The starting design is a 67-residue minibinder, two helices joined by a loop, directed at a Ppx/GppA phosphatase domain-containing protein from Gammaproteobacteria.

Target sequence: MPNTETEIRQRYSTIKFSVSAGISITVLHIGMEQTALAAGSGSEPGATLVLEIGSQKTAREYFKHVPPAPHEMENAITAVEDEVIRARAMMKNRSQLFTADASIREIALIAGVPESAEMTLSLDSVERSFERLAAVTLGRPASREGLPTSTTFAATLLILRELMQHLKFQSITLKT

Starting binder sequence: DDEELAELIRRFIREADFLNKAFKGYRRFGDEDDEDGRRFARNFLEQLDRFEREFREALEEFERRRR

Folding the sequences together gives this model.
């Protein structure tokens, strides 16, 4: 299997071809075991970073209940934040955030973003989705919130929220 | 020391933020006076009590070690 750095470089290149020349972009991939970022303004990323957080890894390490217990969420937030802070150096310049992740597309659809080839998910919408998840951890049924019950969905949403919040991205653009 | 205290404060802020988010999620989508609402309120108050207790204990331990 291609390693995570090779995969993020390929995703960066594919997305970069679809945006205006000279625009700085950051490409995010939340994988099962690792999360990757690639940033640049040219045809190749100028920086890449691999973080030791992922949808399955984080859920497996922190979420012992379905839905996760409140303290499990708090511990996962701390661990994810510690990893995400390592990416701050990549944010020296403003850039636009992109992803091709199907899991993040699912979050956008659940948040009410109309389905299209290019969707934009705002941090405000991510925060509102996270608020719904937090209420579920305190006993509100997930079915009433229209949220998947899987712990990997919870981990993906948590990682996405922490990344956007701490790296100060106000939206993420989803490419097919 | 000062870094240890800063970390305690950051932990407090993160946990307070989580509770605030849970309450906003409940208020926006769940405002019925029913068993779901009573269960949420009970769980929320329990988590708030746990948060206060854990933070107080951590602060007391920090102060004890500084003497």
């Amino acid at each position: 299997m291609p390693n995570t750095e090779t995969e993020i470089r390929q995703r960066y290149s594919t997305i970069k071809f679809s945006v205006s020349a000279g625009i700085s972009i950051t490409v995010l991939h939340i994988g099962m075991e690792q999360t990757a970022l690639a940033a640049g303004s040219g045809s190749e990323p100028g920086a890449t970073l691999v973080l030791e957080i992922g949808s399955q890894k984080t859920a497996r390490e922190y979420f012992k209940h379905v839905p996760p217990a409140p303290h499990e969420m708090e511990n996962a937030i701390t661990a994810v934040e510690d990893e995400v802070i390592r990416a701050r150096a990549m944010m020296k310049n403003r850039s636009q955030l992109f992803t091709a992740d199907a899991s993040i597309r699912e979050i956008a659809l659940i948040a009410g973003v109309p389905e299209s080839a290019e969707m934009t998910l705002s941090l405000d919408s991510v925060e509102r989705s996270f608020e719904r998840l937090a209420a579920v951890t305190l006993g509100r049924p997930a079915s009433r919130e229209g949220l998947p019950t899987s712990t990997t969905f919870a981990a993906t949403l948590l990682i996405l929220r922490e990344l956007m919040q701490h790296l100060k991205f106000q939206s993420i653009t989803l490419k097919t | 020391d000062d870094e240890e205290l800063a970390e305690l404060i950051r932990r407090f802020i993160r946990e307070a933020d989580f509770l605030n988010k849970a309450f906003k999620g409940y208020r926006r989508f769940g405002d019925e006076d029913d068993e779901d609402g009573r269960r949420f309120a009970r769980n929320f108050l329990e988590q708030l009590d746990r948060f206060e207790r854990e933070f107080r204990e951590a602060l007391e331990e920090f102060e004890r070690r500084r003497r």

Helix 1 sets F18 against target P70, M73, E74, F130 and A134, while its R14, D17 and R28 form salt bridges with target E81, R161 and E131, respectively. Helix 2 lies against target L138 and the loop that follows it. All structures and binding effects described here are computed, and none has been tested experimentally. Each step is compared with the baseline, the best design up to that point.

## Step 1: K24->L

K24->L is predicted to leave the stability of the complex unchanged, and is not kept. Both lysine and leucine at this helix 1 position rest against target E131, suggesting that the contact needs no positive charge.

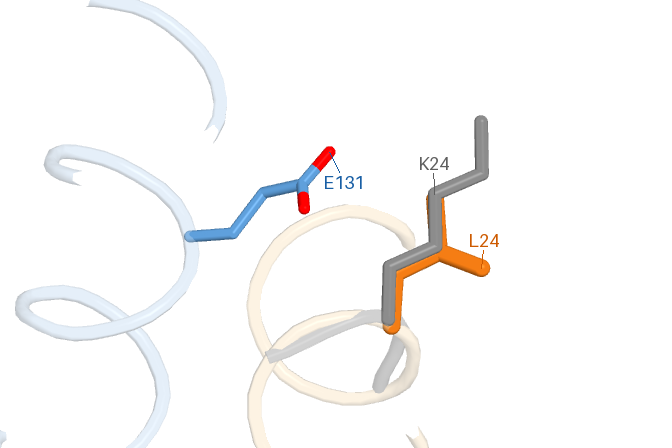
K24->L beside target E131, with the old side chain gray, the new one orange and target residues blue. Only one of the repeated predictions is pictured each time, with dashes for its possible hydrogen bonds; the text counts only contacts that most of the models share.

## Step 2: D17->Y/F18->L

The helix 1 pair D17->Y/F18->L is predicted to destabilize the complex and is discarded. It removes the charge that pairs with target R161 and the aromatic ring lying against target M73 and F130. Either loss could matter, but the variant cannot be placed reliably, so its new contacts are unknown.

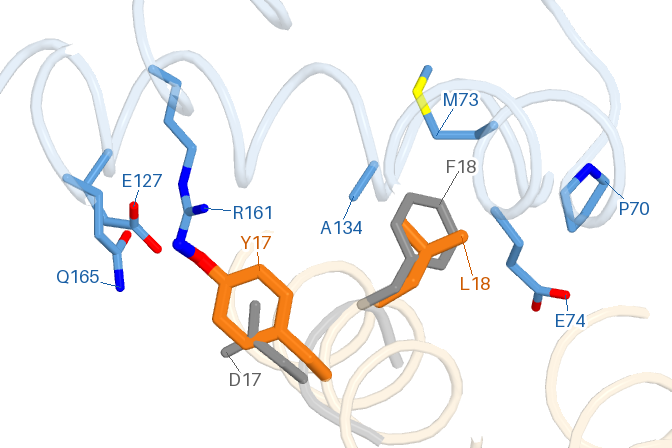
D17->Y/F18->L among target residues including M73, E74, A134 and R161.

## Step 3: K24->M/F29->E

With K24->M/F29->E, predicted stability stays about the same, and the baseline stands. Methionine maintains the contact with target E131. Binder F29 touches target R132 and E145 and makes a backbone hydrogen bond to R140, whereas glutamate finds no steady partner. The phenylalanine may be dispensable, although a new salt bridge from binder K21 to target E127 could be compensating.

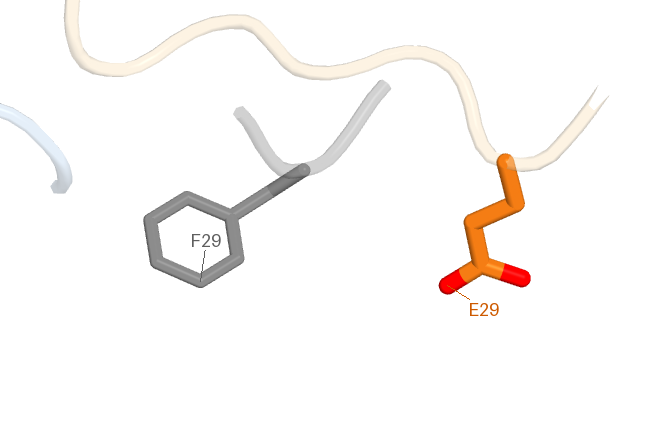
F29->E, with the old binder superimposed on the new pose and no target residue near enough to draw.

## Step 4: R14->W/F18->Q

R14->W/F18->Q is predicted to destabilize the complex severely and is rejected. Tryptophan cannot reproduce the arginine's salt bridge with target E81, and glutamine brings a polar amide to a position facing mostly nonpolar residues. Both are plausible costs, but the modeled arrangement is too uncertain to show what either new side chain does.

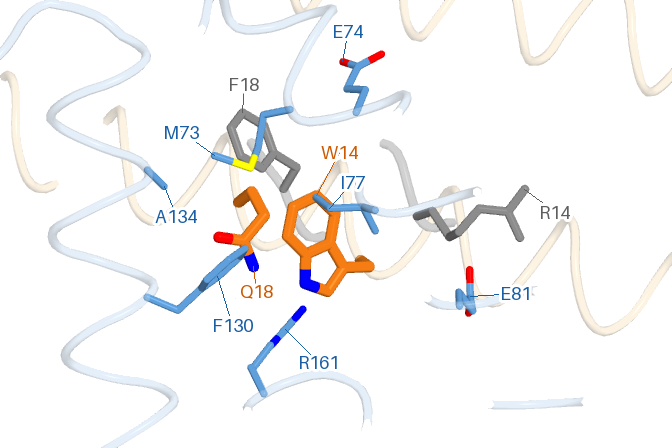
R14->W/F18->Q with target residues including M73, I77, E81 and F130.

## Step 5: K21->S

The single replacement K21->S is predicted to stabilize the complex and enters the baseline. On helix 1, the lysine lies against target F130 and E131 but holds its positive charge near target R161. Serine keeps both packing partners while being small and neutral, so relief of charge repulsion is a likely explanation.

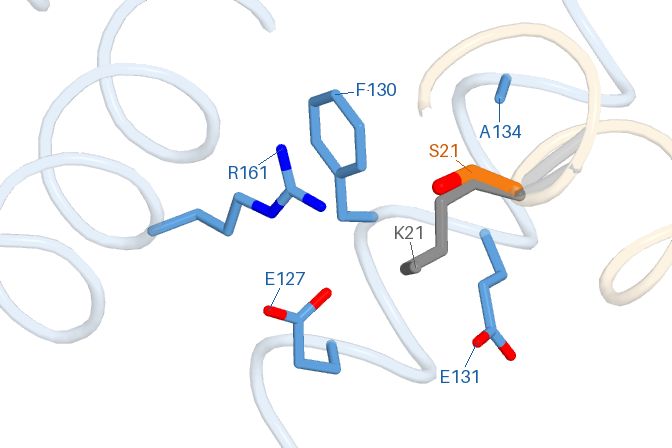
K21->S near target E127, F130, E131, A134 and R161.

## Step 6: D31->N

D31->N has no appreciable effect on predicted stability and is not adopted. Neither aspartate nor its neutral amide makes a steady target contact from this loop position in these models, consistent with the charge contributing little at this stage.

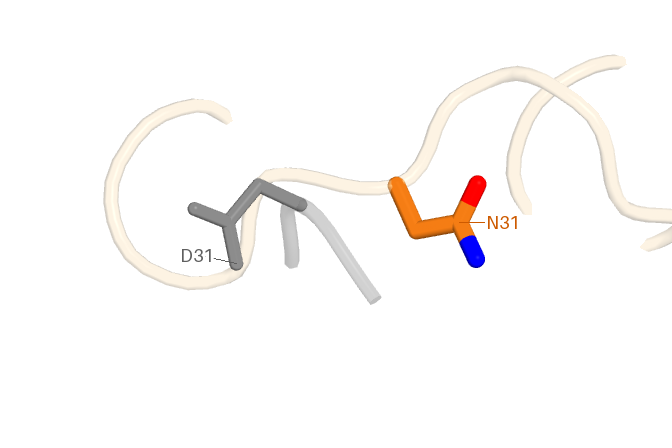
D31->N, with no target residue within drawing range.

## Step 7: E15->M/G25->Y

The prediction for E15->M/G25->Y is neutral, so neither helix 1 replacement is retained. Methionine removes a negative charge near target E74 and packs against that residue. Where glycine only grazes the target, tyrosine contacts E131 and A135 and hydrogen-bonds to R140 and E145. However, binder A22 loses its packing with target A134 and L138, and binder F29 loses target R132. The added bulk may simply trade one set of contacts for another.

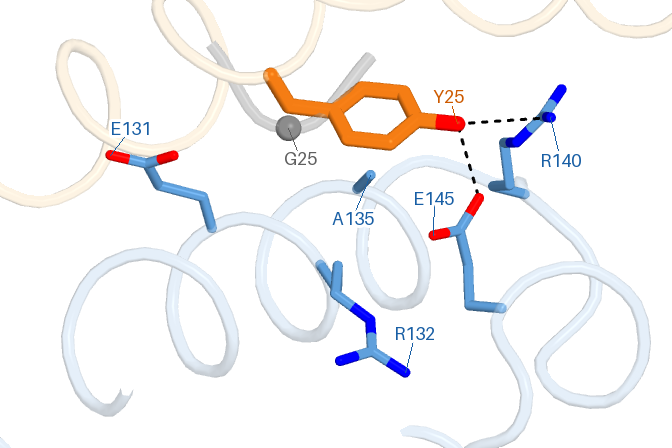
G25->Y with target E131, R132, A135, R140 and E145.

## Step 8: F18->Y/F29->A

Together, F18->Y/F29->A are predicted to stabilize the complex, and both are carried forward. Tyrosine preserves the ring's contacts with target P70, M73, E74 and A134, exchanges F130 for I77, and adds a hydrogen bond to T137. Alanine gives up the earlier contacts of binder F29 and rests against target R140. An aromatic ring with a polar tip appears well suited to a nonpolar patch bordered by threonine, although the contributions of the two replacements cannot be separated.

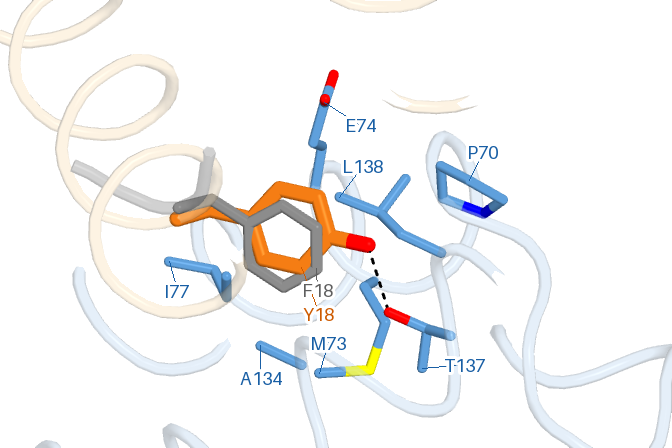
F18->Y among target residues including P70, M73, I77, A134 and T137.

## Step 9: Y18->L/K24->Q

Y18->L/K24->Q is predicted to destabilize the complex, leaving the baseline in place. Leucine touches target M73, E74, I77 and F130 but loses P70, A134 and the hydrogen bond to T137. Glutamine still contacts target E131. Because binder position 24 tolerates other replacements, loss of the tyrosine is the likelier cause, though it is not tested alone.

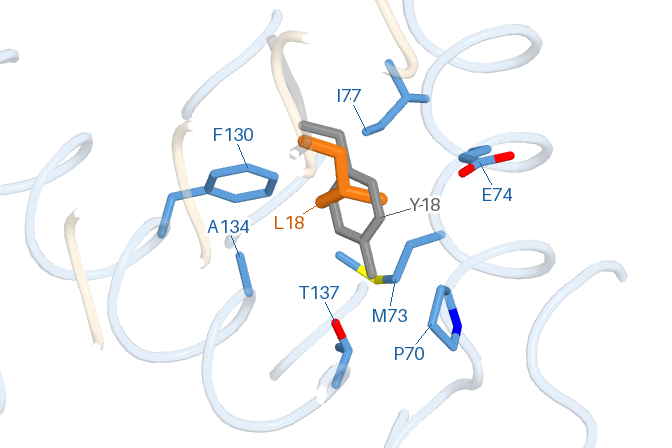
Y18->L with target residues including P70, M73, F130, A134 and T137.

## Step 10: I13->G/R14->S

The combination I13->G/R14->S is predicted to stabilize the complex and becomes the baseline. Binder position 13 has no steady target contact before or after. Serine gives up the arginine's contacts with target T78 and engages E81 through a hydrogen bond instead of a salt bridge. One turn earlier on helix 1, R10 now forms salt bridges with target E81 and D82 and lies against I85. The shorter side chain may give binder R10 access to this acidic patch, but the glycine could also contribute.

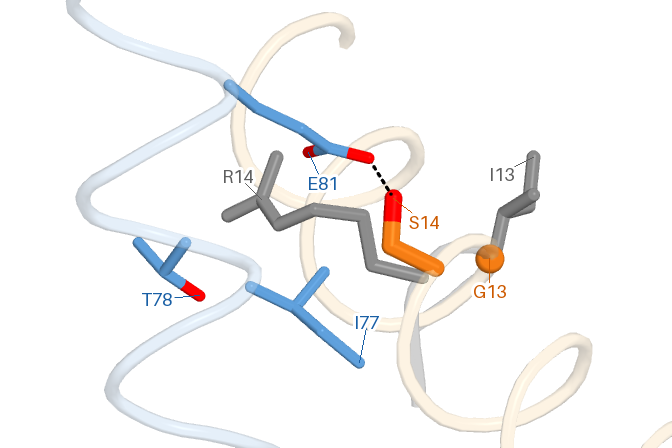
I13->G/R14->S near target I77, T78 and E81.

## Step 11: F12->Y

Predicted stability is essentially unaffected by F12->Y, which is not kept. Neither ring makes steady contact with the target from this helix 1 position, so the added hydroxyl has no evident partner across the interface.

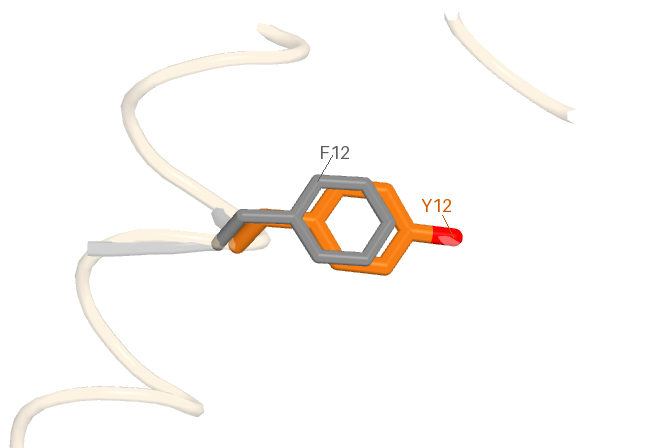
F12->Y, with no target residue close enough to show.

## Step 12: Y26->A/E32->L

Y26->A/E32->L is predicted neither to stabilize nor to destabilize the complex and is set aside. Helix 1 position 26 only brushes target A135 and R140 with either side chain, and loop position 32 has no steady partner in the baseline or the variant. Binder D34 gains a salt bridge with target R144 while binder A29 loses contact with target R140, shifts that may offset each other.

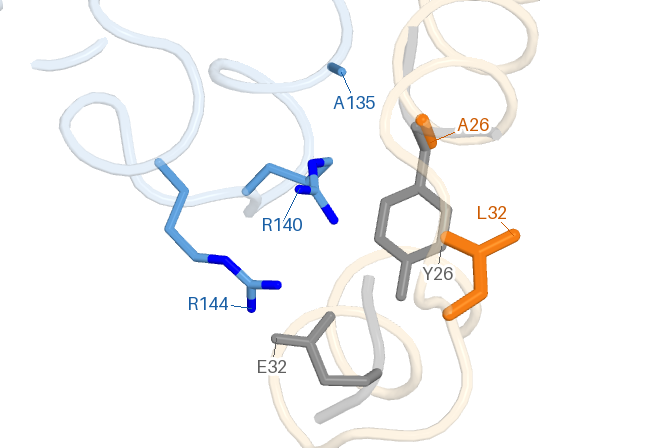
Y26->A/E32->L with target A135, R140 and R144.

## Step 13: F44->M/R65->K

On helix 2, F44->M/R65->K leaves predicted stability much as it is, and the baseline holds. Phenylalanine and methionine both make only marginal contact with target L138, and neither basic residue at binder position 65 engages the target steadily. Binder Y18 gains a contact with target L138 without evident benefit.

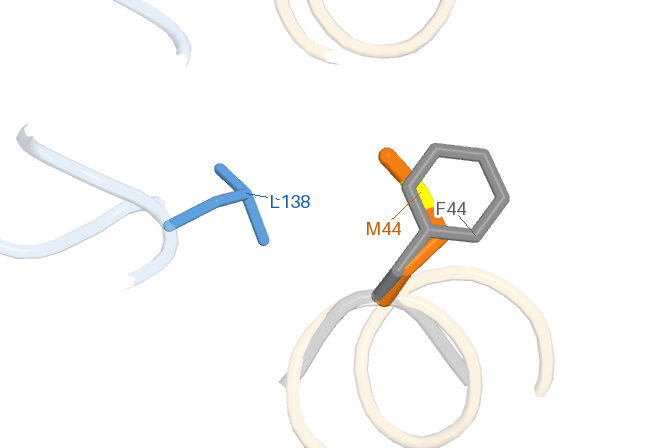
F44->M beside target L138.

## Step 14: A22->V/F40->H

A22->V/F40->H is predicted to destabilize the complex greatly and is discarded. In the baseline, A22 on helix 1 and F40 on helix 2 converge on target L138, with the alanine also touching target A134. Branched valine may crowd this junction, and the more polar histidine may cover the leucine poorly. The variant has no reliable modeled placement against which to check either idea.

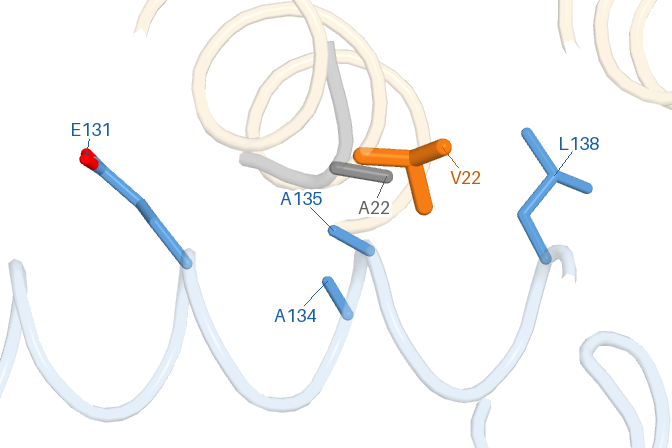
A22->V with target E131, A134, A135 and L138.

## Step 15: R11->K

R11->K is neutral for predicted stability and is not retained. The arginine on helix 1 has no steady partner, and lysine only skims target T78. Binder R10 loses its salt bridges with target E81 and D82 at no clear cost, which cautions against crediting them alone for step 10.

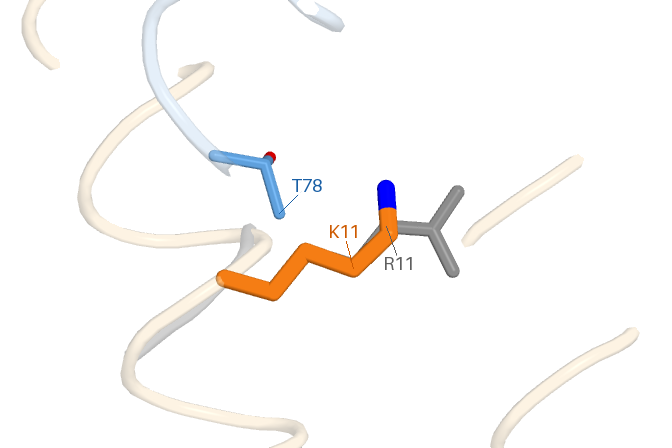
R11->K near target T78.

## The final design and the target's preferences

The best design comes from step 10 and carries I13->G/R14->S/F18->Y/K21->S/F29->A. Together these replacements are predicted to stabilize the complex greatly relative to the start, and the interface is modeled with confidence.

Final binder sequence: DDEELAELIRRFGSEADYLNSAFKGYRRAGDEDDEDGRRFARNFLEQLDRFEREFREALEEFERRRR

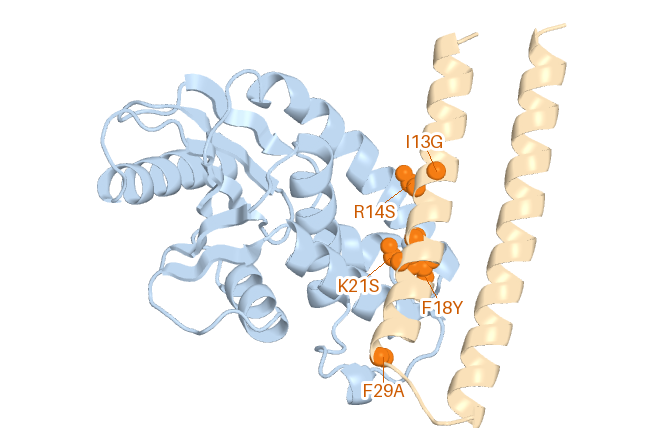
The final complex, with the target pale blue, the binder pale orange and side chains that differ from the start as orange spheres.

The predictions favor an aromatic residue at binder position 18, where tyrosine covers the patch around target M73, I77 and A134 and hydrogen-bonds to T137. They also favor keeping a small A22 and a nonpolar F40 against target L138, and a small, neutral residue at position 21 near target R161.

Polar contacts surround this core in the favored model. Binder R10 and S14 meet target E81, D17 pairs with target R161, and K24 and R28 pair with target E131. Binder D31 and D36 offer acidic groups to target R144, while R39 and N43 hydrogen-bond to the target backbone at G139 and L138. Most of these contacts are not tested individually, and the charges at positions 24 and 31 appear dispensable in earlier baselines.

The predictions argue against lysine at binder position 21 and, on the evidence of paired replacements, against leucine or glutamine at 18 and valine at 22 combined with histidine at 40. Extra contacts at position 25 bring no predicted benefit when packing on target A134 and L138 is lost in exchange.